The target is a thioredoxin family protein from Microbacteriaceae. The site considered here combines a short strand, parts of two helices and several loops.

Target sequence: MDIELLHIDDCPSWVDTRRRLEAALRATGFGDTPIRLRVVTTGEEAARLRFAGSPTILLDGADLFPGGEPASDVACRVYATPTGLAGLPTTEQLIDAIASRAR

The starting design is a 76-residue minibinder that cannot be placed on the target with confidence.

Starting sequence: RRRRLRIRTHLEPPEDDDGAEAHLRDGRGFDTTLAFPWPASVPREPVDVEFIVDISASGAITVRPADEAWRRRRLR

This is the structural model for those sequences.
């Protein structure tokens, strides 16, 4: 299992996203899986990396939340959560997504 | 079905540098608050900033400042 967290510094929610992702990996039995951080700096890089706005989480190279679309520029991603629009997913959303993808 | 919103909001520089809160509301159902770090290249004075919100046909949402000065400090 390979986990990447793609982000830009202009969208600071990646710090809390990393914490939630660590907790979700522990909760799903993948607590030893390292999270690779990658800073996206250009629109060309964003397109190549399947970056759908910051933060984007790739599990084995695929967007953990497949509703995302590749951004043509560096931008902040907005997630729909049970309590409304937010700049990062909830821990529960991360748990559910990892469990769905991991067999 | 793709939509682009342009939302202008007032930002004030934060006193303790926690990032400026951008309250993004279009009056039609889009409503969120995001924090943006104040760029070093932008004078720290109250300012109106235009944000571009892109909403795809599938509902994917991204937000960015329209003014490159608010974006490019990280690209250089």
């Amino acid at each position: 299992m390979d986990i990447e967290l793609l982000h830009i510094d202009d969208c600071p929610s990646w710090v809390d996203t990393r914490r939630r992702l660590e907790a979700a990996l522990r909760a799903t039995g993948f607590g030893d899986t390292p999270i690779r951080l990658r800073v996206v700096t250009t629109g060309e890089e964003a397109a190549r990396l399947r970056f759908a706005g910051s933060p984007t989480i790739l599990l084995d190279g695929a967007d953990l939340f497949p509703g995302g679309e590749p951004a043509s520029d560096v931008a902040c991603r907005v997630y729909a959560t049970p309590t409304g629009l937010a700049g990062l997913p909830t821990t529960e959303q991360l748990i559910d997504a990892i469990a769905s993808r991991a067999r | 079905r793709r939509r682009r919103l342009r939302i202008r909001t007032h930002l004030e520089p934060p006193e303790d540098d926690d990032g400026a809160e951008a309250h993004l509301r279009d009056g039609r159902g889009f409503d969120t608050t995001l924090a943006f770090p104040w760029p070093a290249s932008v004078p720290r004075e109250p300012v109106d900033v235009e944000f571009i919100v892109d909403i795809s046909a599938s509902g994917a949402i991204t937000v960015r400042p329209a003014d490159e000065a608010w974006r490019r400090r990280r690209l250089r």

All structures and changes in binding described here are computed, and none has been confirmed by measurement. Each mutant is made from the best design so far, called the reference, and is compared with it.

## Mutant 1: P37→R

P37→R is predicted to be far better than the start. The binder now takes a defined position, with R37 in its third strand resting against target D9 and D10 and forming a backbone hydrogen bond with D10. Proline lacks the amide hydrogen used in strand pairing, so arginine probably helps both by supplying one and by bringing positive charge to an acidic loop. This mutant becomes the reference.

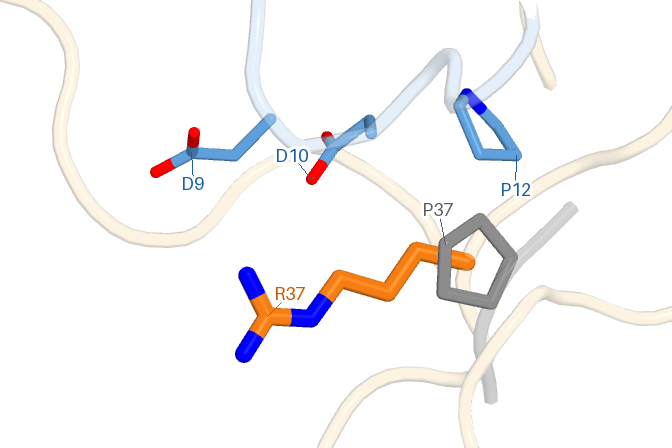
P37→R beside target D9, D10 and P12, with the old side chain in gray, the new one in orange and target residues in blue. Each close-up shows one of several predicted models, with close polar atoms joined by dashes; the description keeps to bonds found in a majority of the models.

## Mutant 2: A35→P

The binder with A35→P is expected to bind about as well as the reference. Alanine and proline both lie against target P12 from the third strand, so the ring appears to be tolerated without adding much. The reference stays as it is.

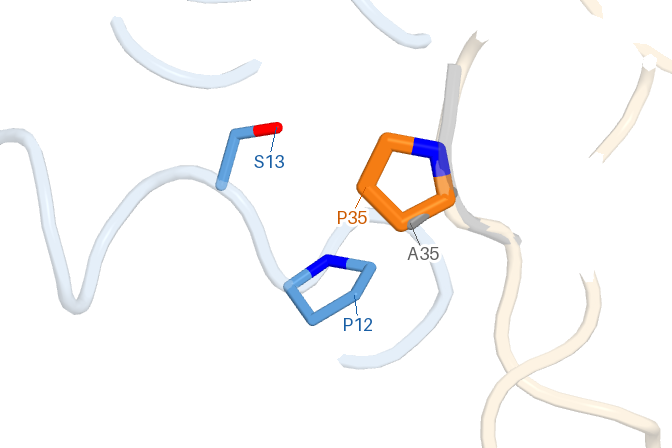
A35→P with target P12 and S13.

## Mutant 3: S56→D/R72→N

For S56→D/R72→N, the computed verdict is a greatly impaired binder. In the reference, S56 in the fourth strand hydrogen-bonds to target E69, while loop residue R72 touches target D10 and V74. The mutant has no reliable placement and is dropped. Both replacements make the binder more negative near target carboxylates, so either could be responsible.

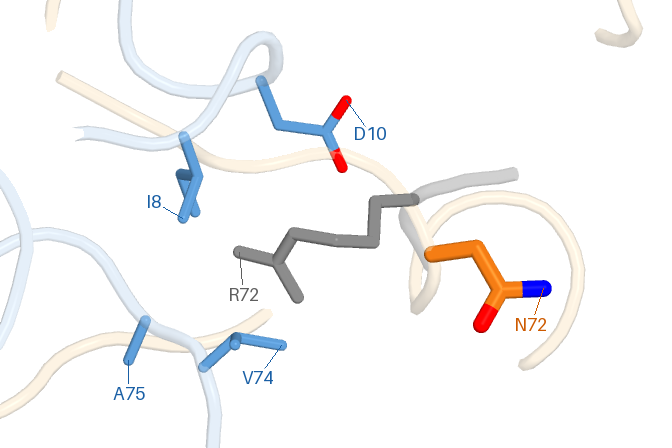
R72→N, laid onto the reference pose, with target I8, D10, V74 and A75.

## Mutant 4: V63→S/R76→S

V63→S/R76→S has much lower predicted affinity than the reference. Binder V63, in the fifth strand, pairs its backbone with target C76, whereas the binder's terminal R76 only grazes target T41 and T42. With both replaced, no convincing complex emerges. Disturbed strand pairing is a plausible cause, though the effects are not separated, and neither replacement is kept.

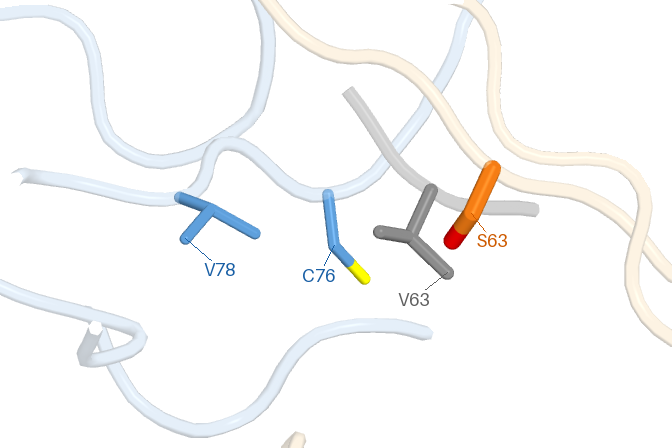
V63→S, superimposed on the reference pose, with target C76 and V78.

## Mutant 5: S56→R/V63→K

The prediction for S56→R/V63→K is far worse. The reference's hydrogen bonds to target E69 and C76 give way to an uncertain binding mode. Arginine might seem a good partner for that glutamate, but it arrives with a long, charged lysine in the pairing strand and cannot be judged alone. The pair is discarded.

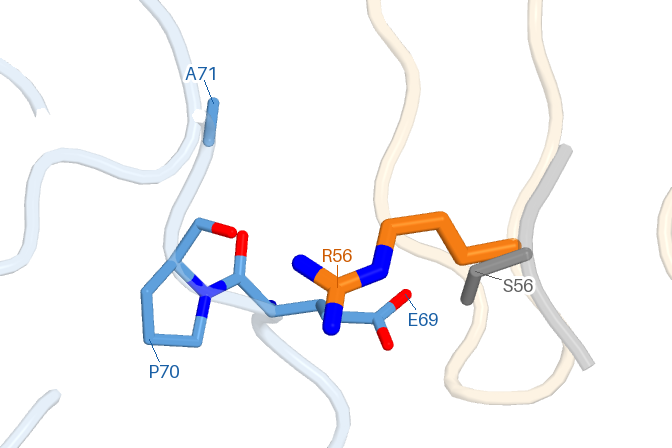
S56→R, laid onto the reference pose, with target E69, P70 and A71.

## Mutant 6: F30→E/R74→H

With F30→E/R74→H, the binder is modelled as much weaker. Of these two loop residues, F30 originally leans on target L85 and R74 just brushes target T41. The mutant cannot be docked reliably and is set aside. A carboxylate would be a poor neighbor for leucine, although the histidine may also contribute.

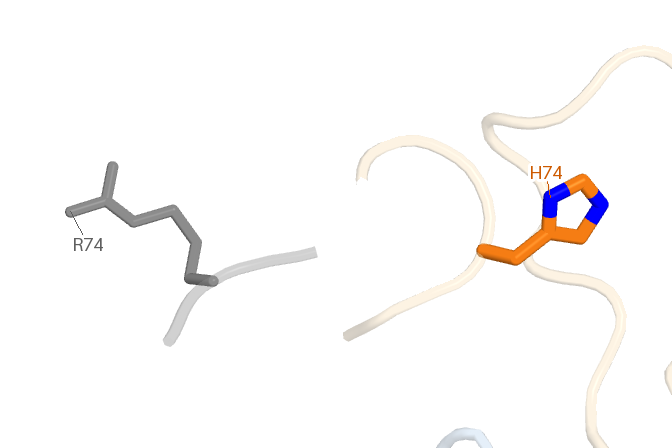
R74→H, laid onto the reference pose, with no target residue near enough to draw.

## Mutant 7: V63→L

The predicted verdict on V63→L is a severely impaired binder. This conservative replacement alone leaves the complex poorly defined, so valine stays. The contacts do not explain the loss, since leucine could make the same backbone bond to target C76. One inference is that the strand needs valine's compact, β-branched shape, which leucine, serine and lysine all lack.

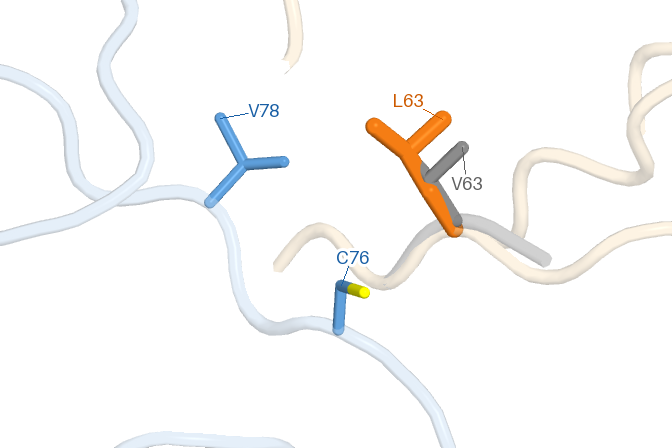
V63→L with target C76 and V78.

## Mutant 8: F30→V/R74→K

Computed affinity for F30→V/R74→K is far lower. Position 30, which met target L85, stays hydrophobic, and position 74, which skimmed target T41, stays positive, yet no dependable pose remains. This and mutant 6 suggest a need for a large nonpolar residue at 30, but both also alter 74. The reference is unchanged.

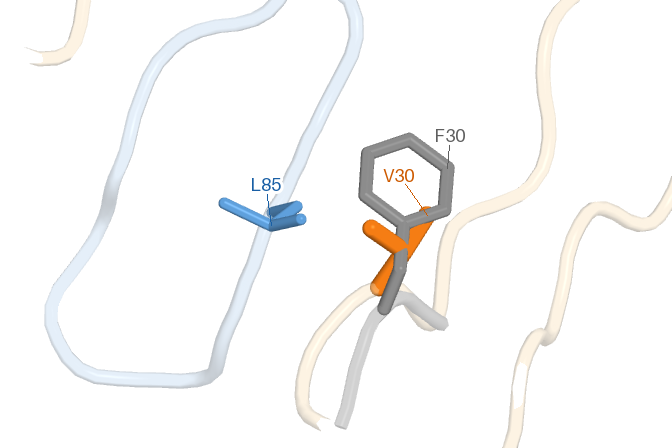
F30→V beside target L85.

## Mutant 9: G19→I/T32→V

G19→I/T32→V is predicted to be better. Glycine in the binder's second strand had no lasting contact, whereas I19 reaches target P12. In the third strand, V32 gives up threonine's hydrogen bond to the backbone of target L85 but lies against both L85 and A86. Added nonpolar contact at either position could account for the gain, and both replacements enter the reference.

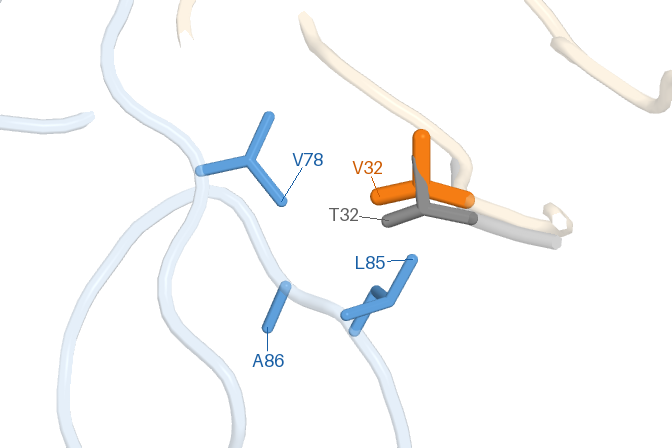
T32→V with target V78, L85 and A86.

## Mutant 10: L34→M/A35→P

The binder with L34→M/A35→P is expected to bind more strongly. In the third strand, M34 keeps leucine's contact with target V78 and extends to G87, while binder P35 meets target P12 as alanine did. Proline alone made little difference in an earlier background, so the longer, flexible methionine is the likelier contributor. Both are carried forward.

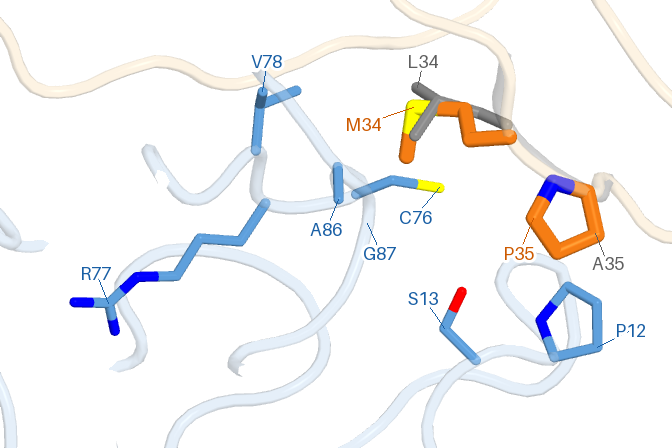
L34→M/A35→P with target residues including P12, S13, V78 and G87.

## Mutant 11: R73→K/R74→F

For R73→K/R74→F, the computed verdict is an improved binder. Where R74 met only target T41, F74 settles among target V40, T41, T42, G43, A46, F51, S72, D73 and V74. Binder K73 lightly touches target D73 and V74, whereas its predecessor had no steady partner. Nearby, binder R72 gains a salt bridge to target D10, and binder R71 loses one to target D73. The aromatic ring appears to fill a pocket, though its effect is not isolated. The pair joins the reference.

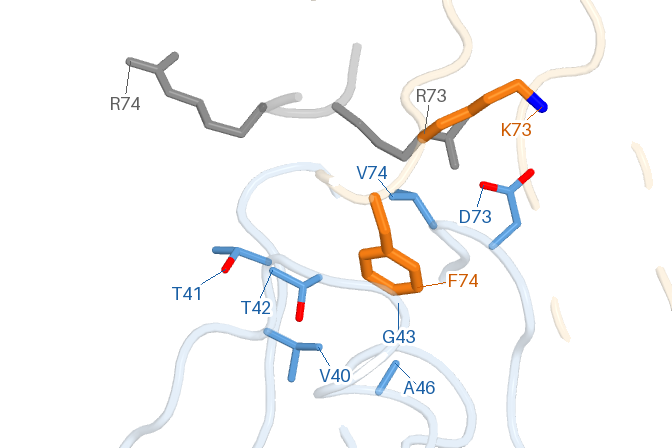
R73→K/R74→F, with the old binder laid onto the new pose, among target V40, T41, T42, G43, A46, D73 and V74.

## Mutant 12: F30→W/V32→M

F30→W/V32→M has lower predicted affinity. W30 still touches target L85, and M32 adds target V78 to valine's contacts with L85 and A86. Other contacts shift, with binder M34 reaching target C76 and binder P35 losing target S13. The contacts give no clear cause, although extra bulk may alter the fit. Neither replacement is retained.

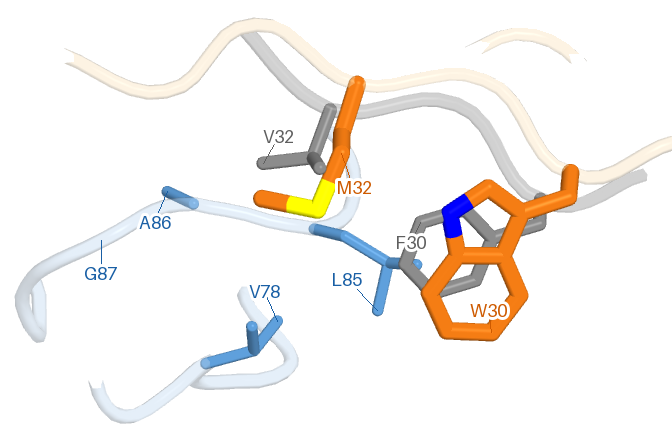
F30→W/V32→M with target V78, L85, A86 and G87.

## Mutant 13: S56→D

The prediction for S56→D is far worse. Serine both hydrogen-bonds to target E69 and rests against it, while aspartate bonds only to its backbone. Binder A60 also loses contact with target G68 and E69, and the salt bridge from binder R72 to target D10 disappears. Repulsion between carboxylates is a likely cause and could also account for mutant 3. Serine stays.

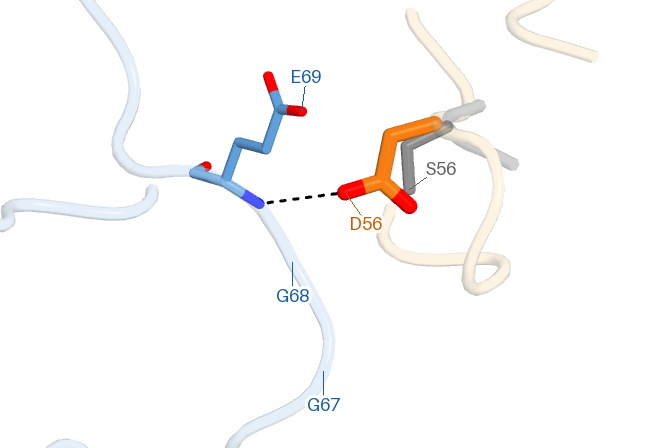
S56→D with target G67, G68 and E69.

## Mutant 14: V32→A/S58→Y

With V32→A/S58→Y, modelled binding is weaker. The smaller A32 keeps target L85 but no longer reaches A86. Binder loop residue S58 had hydrogen-bonded to target E69 and the backbone of G67, whereas tyrosine finds no stable contact. New salt bridges, from binder R2 to target E69 and binder R71 to target D73, apparently fail to compensate. The reference stands.

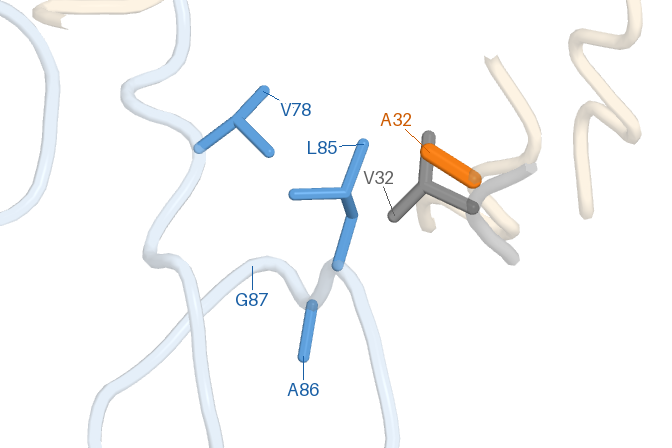
V32→A with target V78, L85, A86 and G87.

## Mutant 15: S58→D/F74→R

The predicted verdict on S58→D/F74→R is an impaired binder. D58 loses serine's hydrogen bonds to target G67 and E69. R74 trades phenylalanine's broad contact for a glancing one with target T41, and binder L75 loses its backbone bond to that threonine. Losses in either region could explain the result, and the mutant is dropped.

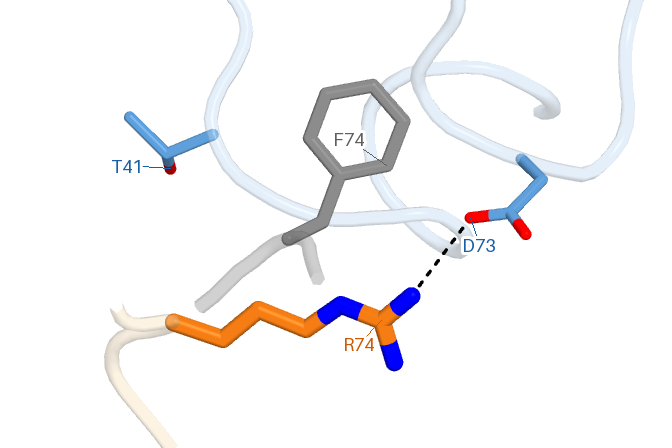
F74→R, with the old binder laid onto the new pose, beside target T41 and D73.

## Mutant 16: R37→E

Computed affinity for R37→E is much lower. Glutamate preserves the backbone bond to target D10 but loses arginine's salt bridge and hydrogen bond to D9. Farther away, binder F74 loses contact with target V40, G43 and A46. Backbone pairing alone therefore seems insufficient, and the charge facing this acidic loop probably matters too. Arginine is kept.

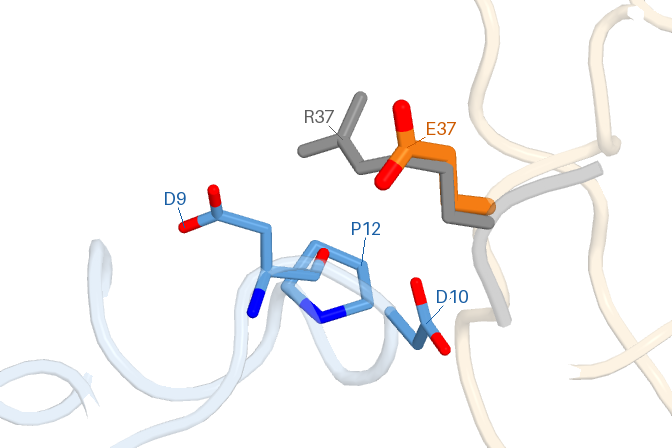
R37→E with target D9, D10 and P12.

## The final design

The best design is mutant 11, which carries G19→I/T32→V/L34→M/A35→P/P37→R/R73→K/R74→F and is predicted to bind far better than the start, with a confidently modelled interface.

Final sequence: RRRRLRIRTHLEPPEDDDIAEAHLRDGRGFDVTMPFRWPASVPREPVDVEFIVDISASGAITVRPADEAWRRKFLR

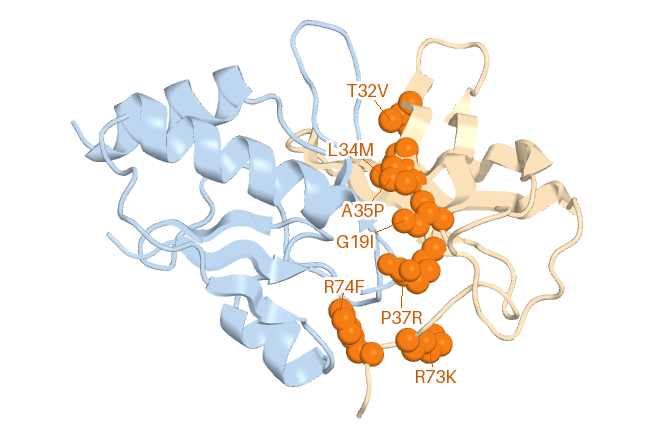
The final complex, with the target in pale blue, the binder in pale orange and side chains that differ from the start as orange spheres.

The predictions favor a binder that pairs its backbone with the target's, through R37 to target D10, I61 and V63 to target V78 and C76, and L75 to target T41. Single replacements give the firmest side-chain preferences: arginine at 37 facing target D9, a small neutral hydroxyl at 56 facing target E69, and valine at 63.

Paired replacements suggest further preferences: serine at 58, phenylalanine at 74 for the pocket around target V40 and F51, and a nonpolar surface of I19, F30, V32 and M34 over target P12, V78 and L85 to G87.

The predictions disfavor proline at 37, acidic residues at 37 or 56, and even the modest change to leucine at 63. Less certainly, they argue against enlarging or shrinking the side chains at 30 and 32, where fit appears to matter more than bulk.